# A nanobody against a MoaD/ThiS family protein

A proline sits in a surface loop of the target, a MoaD/ThiS family protein from Bacillota, beside a strand and a helix. Together they formed the site for the nanobody described here. All structures and binding outcomes were predicted by computation, not measured.

Target sequence: MISIELALFATLRIYNPNGESSEPFKMQVPEGSTVAYLLETLKIPPGESKQVFINSCRQELDYVLQEGERVAVFPPIAGG

Starting nanobody: QVQLVESGGGSVQAGGSLRLSCAASGVTGRIYQMGWFRQAPGKQREFVAAIRWSDGITYYADSVKGRFTITRDNAKNTMYLQMDSLKPEDTAVYYCNALILDESGTLILYWGQGTQVTVSS

This is the structural model for those sequences.
Amino acid sequence: MISIELALFATLRIYNPNGESSEPFKMQVPEGSTVAYLLETLKIPPGESKQVFINSCRQELDYVLQEGERVAVFPPIAGG
Amino acid sequence: QVQLVESGGGSVQAGGSLRLSCAASGVTGRIYQMGWFRQAPGKQREFVAAIRWSDGITYYADSVKGRFTITRDNAKNTMYLQMDSLKPEDTAVYYCNALILDESGTLILYWGQGTQVTVSS
């Protein structure tokens, strides 16, 4: 198990288990877990493009999470 | 310590029904979500169904929609999976999981031991 910190922004705030918020919360996940696994576990809809930042760097959904990382997730940019 | 105990597995003929239960004990914080996954021999574990504890919103894999129903009993920290119209393809070990908040607001994932479901043609 590894511990990460997750913040969900904008429309994704409803998935915060501590109540609808952009406040960061800690989550324990198995070693080797990807960003995709994290989102799937929280029932954030699959197949939507999402912007994910880890340590201030944009990452893809297949990025393997590491102990202590801070993950920020934003919804896809809305068209027009 | 949090423990998840599945029950209700067994063998049935195709077209039959089974009801699985998963009881959570040792919970000192709050259950956020519980769910079911399954794994057939030689295949990857796949999502089956989940239920959000606060409001009862449900999620289903496409392969089980209309045949399986997930429910919860908040007072007993127990969720159920009613499985109807069972097919041989549903044969698998079914695992319960739970996302539980501890007192500090940390979300922790727990898994049960699994219960075998076998559907004969």

Residues are numbered sequentially along each chain, not by an antibody scheme. Each round mutated the current lead, initially the starting nanobody.

## 1. Y32I/Q33V/L107V

In the nanobody's CDR1, Y32 and Q33 hydrogen-bonded to the target backbone at Y15 and T41, respectively. In CDR3, L107 lay against target P17 and M27 and paired its backbone with K26 and Q28. With these mutations, binding was predicted to weaken sharply. No reliable pose emerged, perhaps because the shorter side chains gave up both hydrogen bonding and packing.

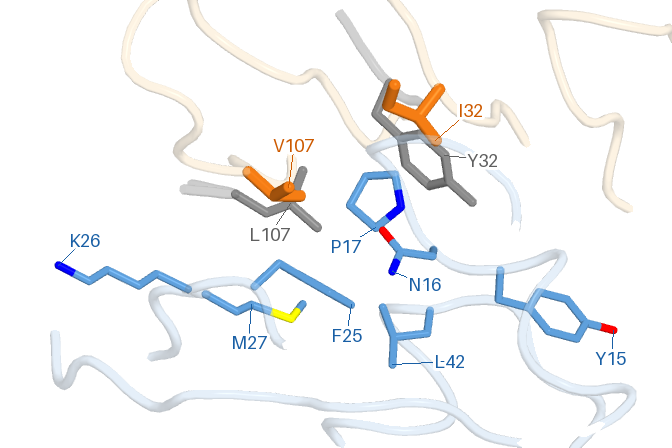
L107V and Y32I near target Y15, P17 and M27, with old side chains gray, new ones orange and target residues blue. Each close-up shows one of several predicted models, with close polar atoms joined by dashes; the text counts only contacts that most of the models share.

## 2. Y32V/Y59W

Besides its hydrogen bond, Y32 rested on target P17, while Y59 in CDR2 touched target K43. The computed effect was strongly unfavorable, and the nanobody could not be placed with confidence. Aromatic rings stack well on proline, so valine may have been a poor substitute, though the tryptophan could also have contributed.

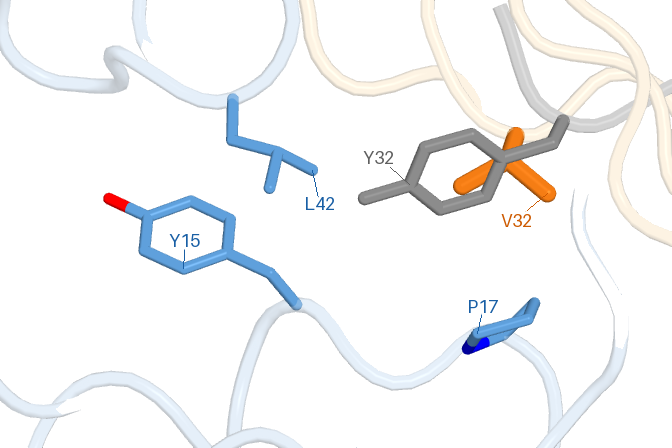
Y32V beside target Y15, P17 and L42.

## 3. S54A/L99G

S54 in CDR2 had no stable target contact, whereas L99 in CDR3 leaned on T41 of the target helix. The prediction was a loss. Glycine gave up that contact, although framework F37 and F47 reached target Y37 and E40, and binder L109 paired backbones with target Q28. The missing leucine may have outweighed those additions in this setting.

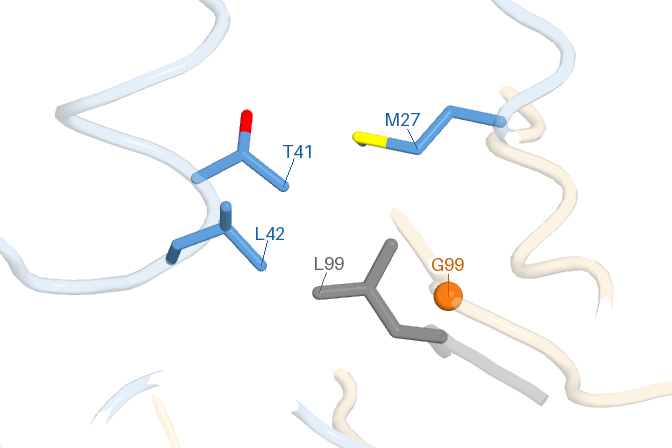
L99G near target M27, T41 and L42.

## 4. S54A/D55S

Neither CDR2 residue touched the target consistently. The mutations left predicted binding about the same, and the current lead was kept. Both positions remained out of contact; binder R52 gained a hydrogen bond to the target's L42 backbone, while binder Q33 stopped touching target K43.

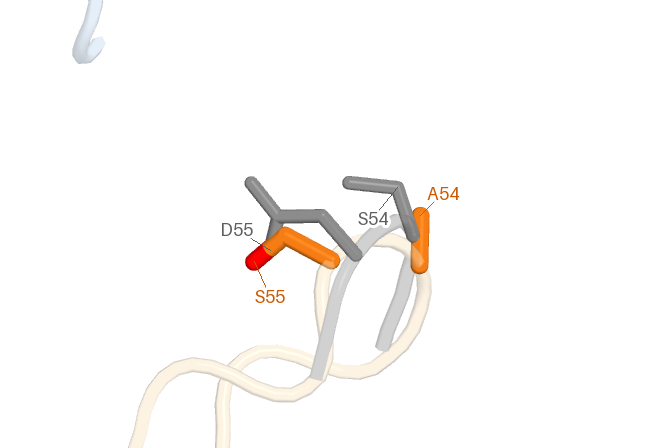
S54A and D55S, with no target residue close enough to draw.

## 5. Y59I/L99D/T106D

Y59, L99 and T106 lay against target K43, T41 and K26, respectively. Once they were replaced, binding was expected to fall steeply. No dependable pose was found. A carboxylate in place of the interfacial leucine may have been costly to strip of water, but that mutation was not tested alone.

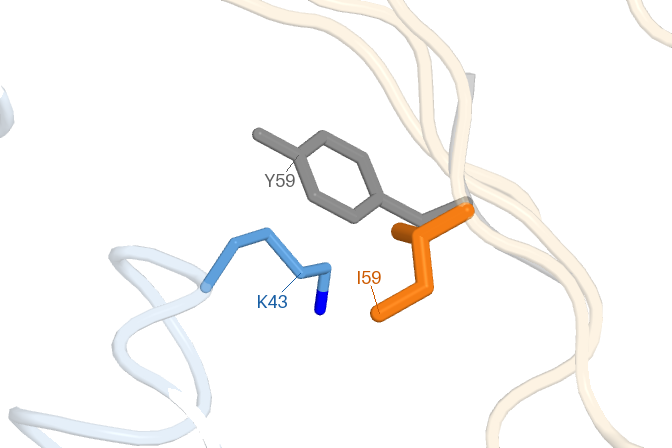
Y59I laid onto the current lead's pose, beside target K43.

## 6. Y32W/T106I

Y32 engaged target Y15 and P17, and T106 touched target K26. The modelled effect was highly unfavorable. Tryptophan still met P17 and isoleucine still met K26, but the bond to Y15 disappeared, as did binder Q33's contact with target K43. Binder L109 gained backbone pairing with target Q28. The larger ring may have unsettled CDR1.

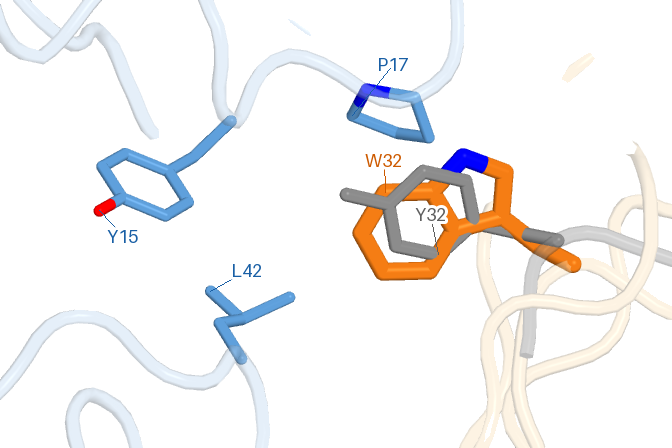
Y32W with target Y15, P17 and L42.

## 7. G105L/L107P

The backbone of G105 hydrogen-bonded to target N18, and that of L107 to target K26 and Q28. The computed verdict was a large loss, with no credible pose. Proline lacks the amide hydrogen used in strand pairing, which offered a likely explanation, although replacing glycine may also have strained the loop.

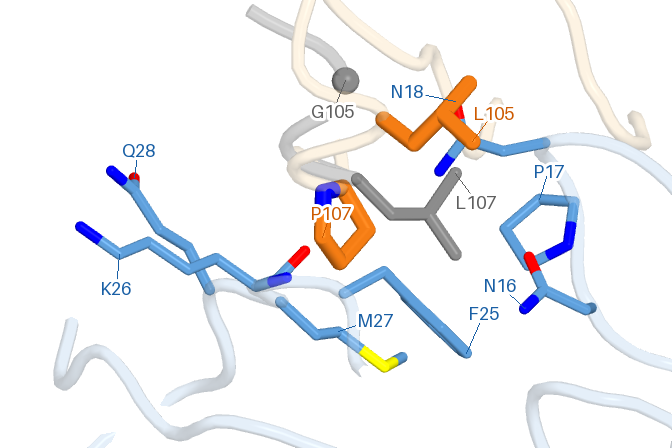
L107P and G105L laid onto the current lead's pose, near target N18, K26 and Q28.

## 8. L101Y/E103L/S104E

In CDR3, L101 rested against target P17 and N18, while E103 and S104 had no lasting contacts. The mutations made predicted binding stronger, and this variant became the current lead.

Y101 hydrogen-bonded to target N18 and the P17 backbone, while positions 103 and 104 stayed uninvolved. Binder G105 lost its bond to N18, but binder T106 spread onto target M27 and Q28, and binder L109 paired backbones with Q28. Tyrosine was the likeliest contributor, since its hydroxyl can satisfy polar loop groups that leucine can only cover, though it was not isolated.

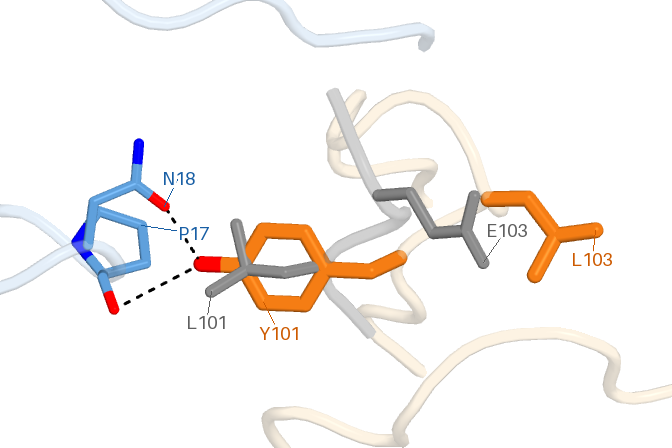
L101Y and E103L with target P17 and N18.

## 9. N97Y/T106Y/L107I

N97 in CDR3 only grazed target T41; T106 and L107 ran along the target strand from K26 to Q28. With these substitutions, binding was predicted to weaken. Yet the strand contacts survived, Y97 hydrogen-bonded to the target's T41 backbone, I107 reached target F25, and binder F37 met T41. The contacts did not explain the decline.

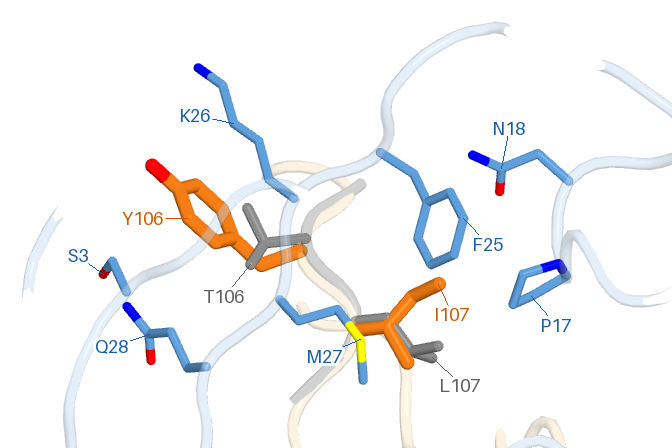
L107I and T106Y beside target P17, F25, K26, M27 and Q28.

## 10. Y32I/L109F

Y32 now simply rested on target P17. L109 paired with target Q28 and nestled among V29, P30 and T41. The predicted effect was severely unfavorable, leaving no trustworthy pose. Either loss of the ring beside the proline or crowding by phenylalanine could have been responsible.

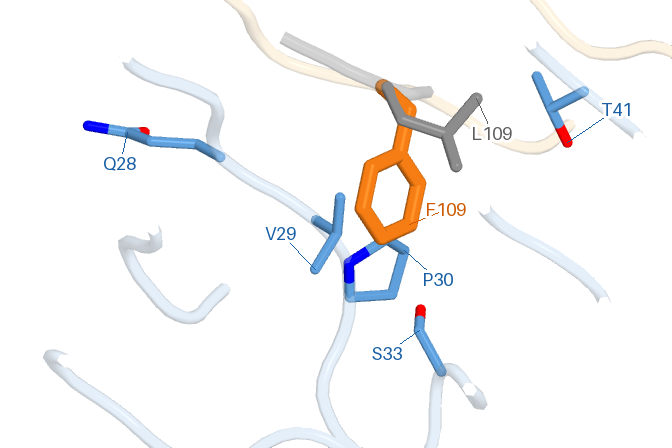
L109F laid onto the current lead's pose, among target Q28, V29, P30 and T41.

## 11. Y32M/Y101F

Both tyrosines addressed the target loop, Y32 through packing against P17 and Y101 through hydrogen bonds to P17 and N18. The prediction was a heavy loss, without a settled pose. Removing one residue's ring and the other's hydroxyl probably loosened the hold on this loop.

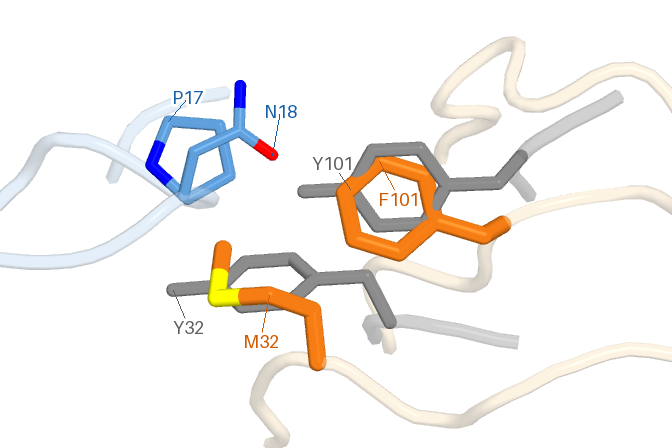
Y101F and Y32M around target P17 and N18.

## 12. Q33P/L103E/I108V

Q33 bonded to the target's T41 backbone and touched K43, I108 lay on target Q28, and L103 had no regular partner. The mutations made modelled binding much weaker, and no reliable complex emerged. Proline cannot supply glutamine's hydrogen bond and may have distorted CDR1.

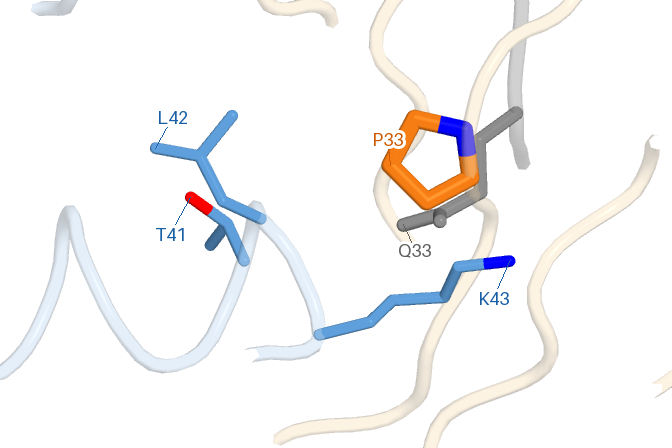
Q33P beside target T41, L42 and K43.

## 13. Y59I/L107F

Y59 touched target K43, and L107 fitted against target P17 and M27. After these changes, binding was expected to weaken greatly, and the pose became uncertain. Phenylalanine may have been too bulky, or isoleucine a poor replacement for a flat ring alongside the lysine.

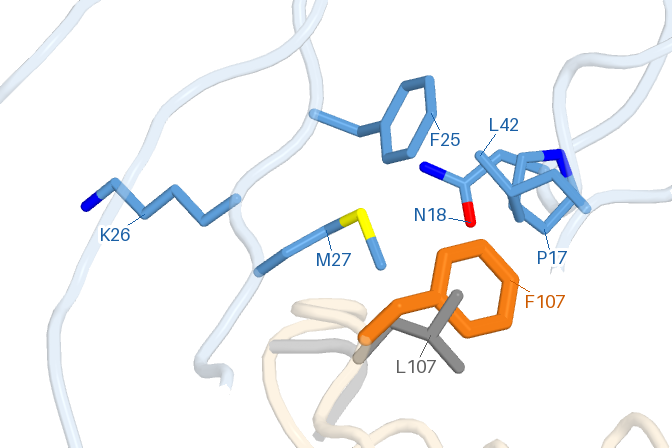
L107F laid onto the current lead's pose, near target P17, F25 and M27.

## 14. A50M/Y101F

A50 in CDR2 touched target K43, while Y101 hydrogen-bonded to target P17 and N18. The computed effect was very unfavorable. F101 still touched both residues but bonded to neither. M50 met K43, which binder Y59 no longer reached, and binder L109 exchanged target V29 for Y37. The result was consistent with a valuable hydroxyl, although methionine may also have displaced Y59.

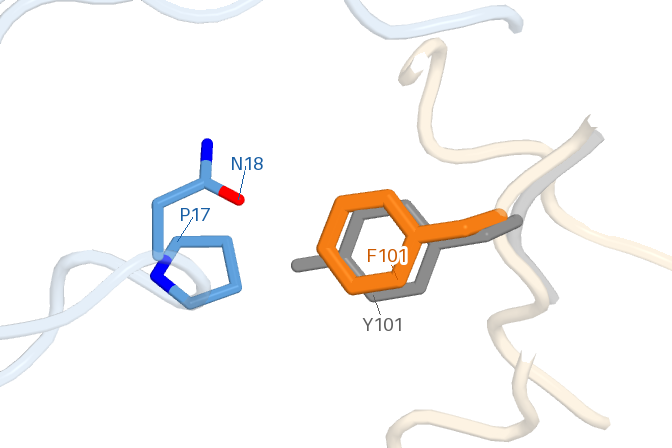
Y101F next to target P17 and N18.

## 15. Q33P/Y101F/I108V

Q33 engaged target T41 and K43, Y101 the target's P17 and N18, and I108 its Q28. The modelled outcome was a large loss, with no convincing pose. Giving up hydrogen bonds to both helix and loop was a plausible cause.

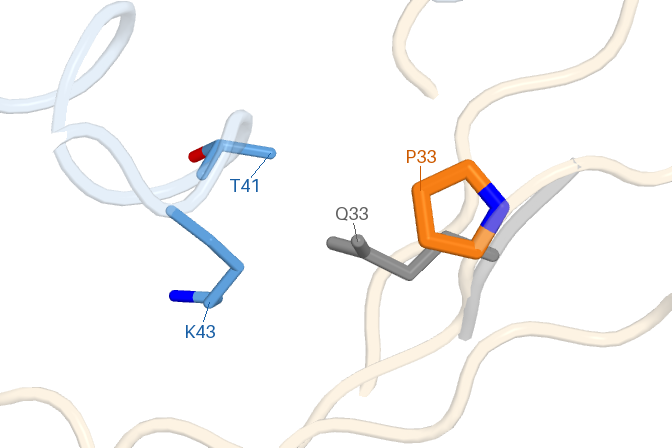
Q33P laid onto the current lead's pose, beside target T41 and K43.

## 16. I108Q/L109V

I108 lay on target Q28, and the L109 side chain reached target V29, P30 and T41. The pair made predicted binding far weaker. Q108 added a hydrogen bond to Q28, and V109 kept the backbone pairing but lost P30 and T41. A polar bond competing with water probably could not repay the lost packing.

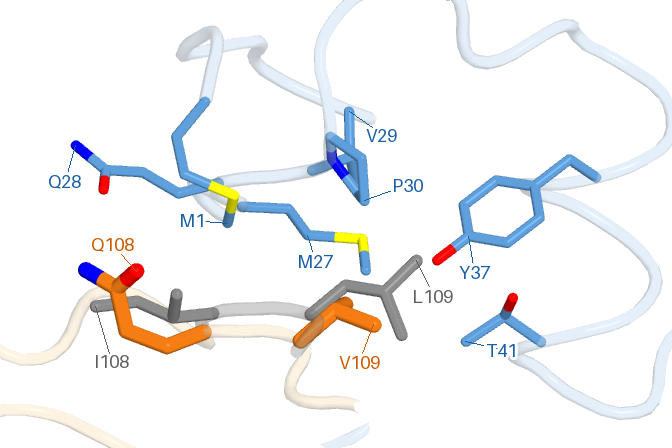
L109V and I108Q near target Q28, V29, P30 and T41.

## 17. D55S/L99G

D55 had no persistent contact, and L99 leaned on target T41. With both mutations, binding was predicted to strengthen, and the variant became the current lead.

Neither new residue held a target contact. Instead, binder R30 and R52 hydrogen-bonded to the target backbone at P17 and L42, respectively, and binder Y32 reached L42, while binder L109 left target P30. Glycine may have let the loops settle differently. However, L99G had accompanied a loss in round 3, and D55S little change in round 4, so the benefit seemed to depend on their combination or on the surrounding sequence.

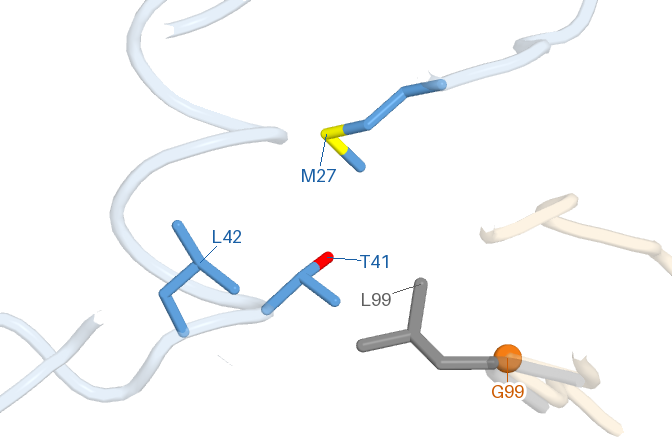
L99G with target M27, T41 and L42.

## The resulting design

The best design was D55S/L99G/L101Y/E103L/S104E, combining rounds 8 and 17. It was predicted to bind far better than the starting nanobody, with a confidently modelled interface.

Final sequence: QVQLVESGGGSVQAGGSLRLSCAASGVTGRIYQMGWFRQAPGKQREFVAAIRWSSGITYYADSVKGRFTITRDNAKNTMYLQMDSLKPEDTAVYYCNAGIYDLEGTLILYWGQGTQVTVSS

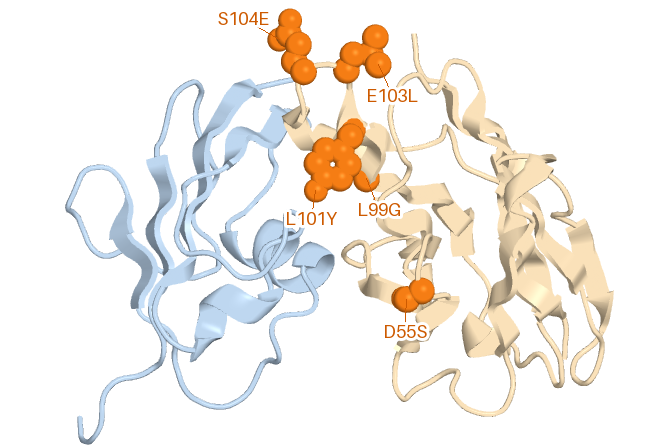
The whole final complex, with the target pale blue, the nanobody pale orange and side chains that differ from the start as orange spheres.

## What this target wants

The predictions favored a CDR3 backbone paired with target K26 and Q28, carrying leucines at binder positions 107 and 109 alongside T106 and I108. At the target's P17 loop, they favored two binder tyrosines, Y32 for packing and Y101 for hydrogen bonding, supported by R30. Around the helix, binder Q33 and R52 supplied hydrogen bonds to the target backbone, aromatic F47 and Y59 met target K43, and binder F37, N97 and W111 engaged target Y37. Glycine at binder position 99 was favored only in context.

Predicted binding fell in every variant that replaced binder Y32, Q33, Y59, L107 or L109, or removed the Y101 hydroxyl, although combined mutations left individual blame uncertain. The models argued against proline at hydrogen-bonding positions and against resizing the two strand leucines, even when new contacts appeared in return.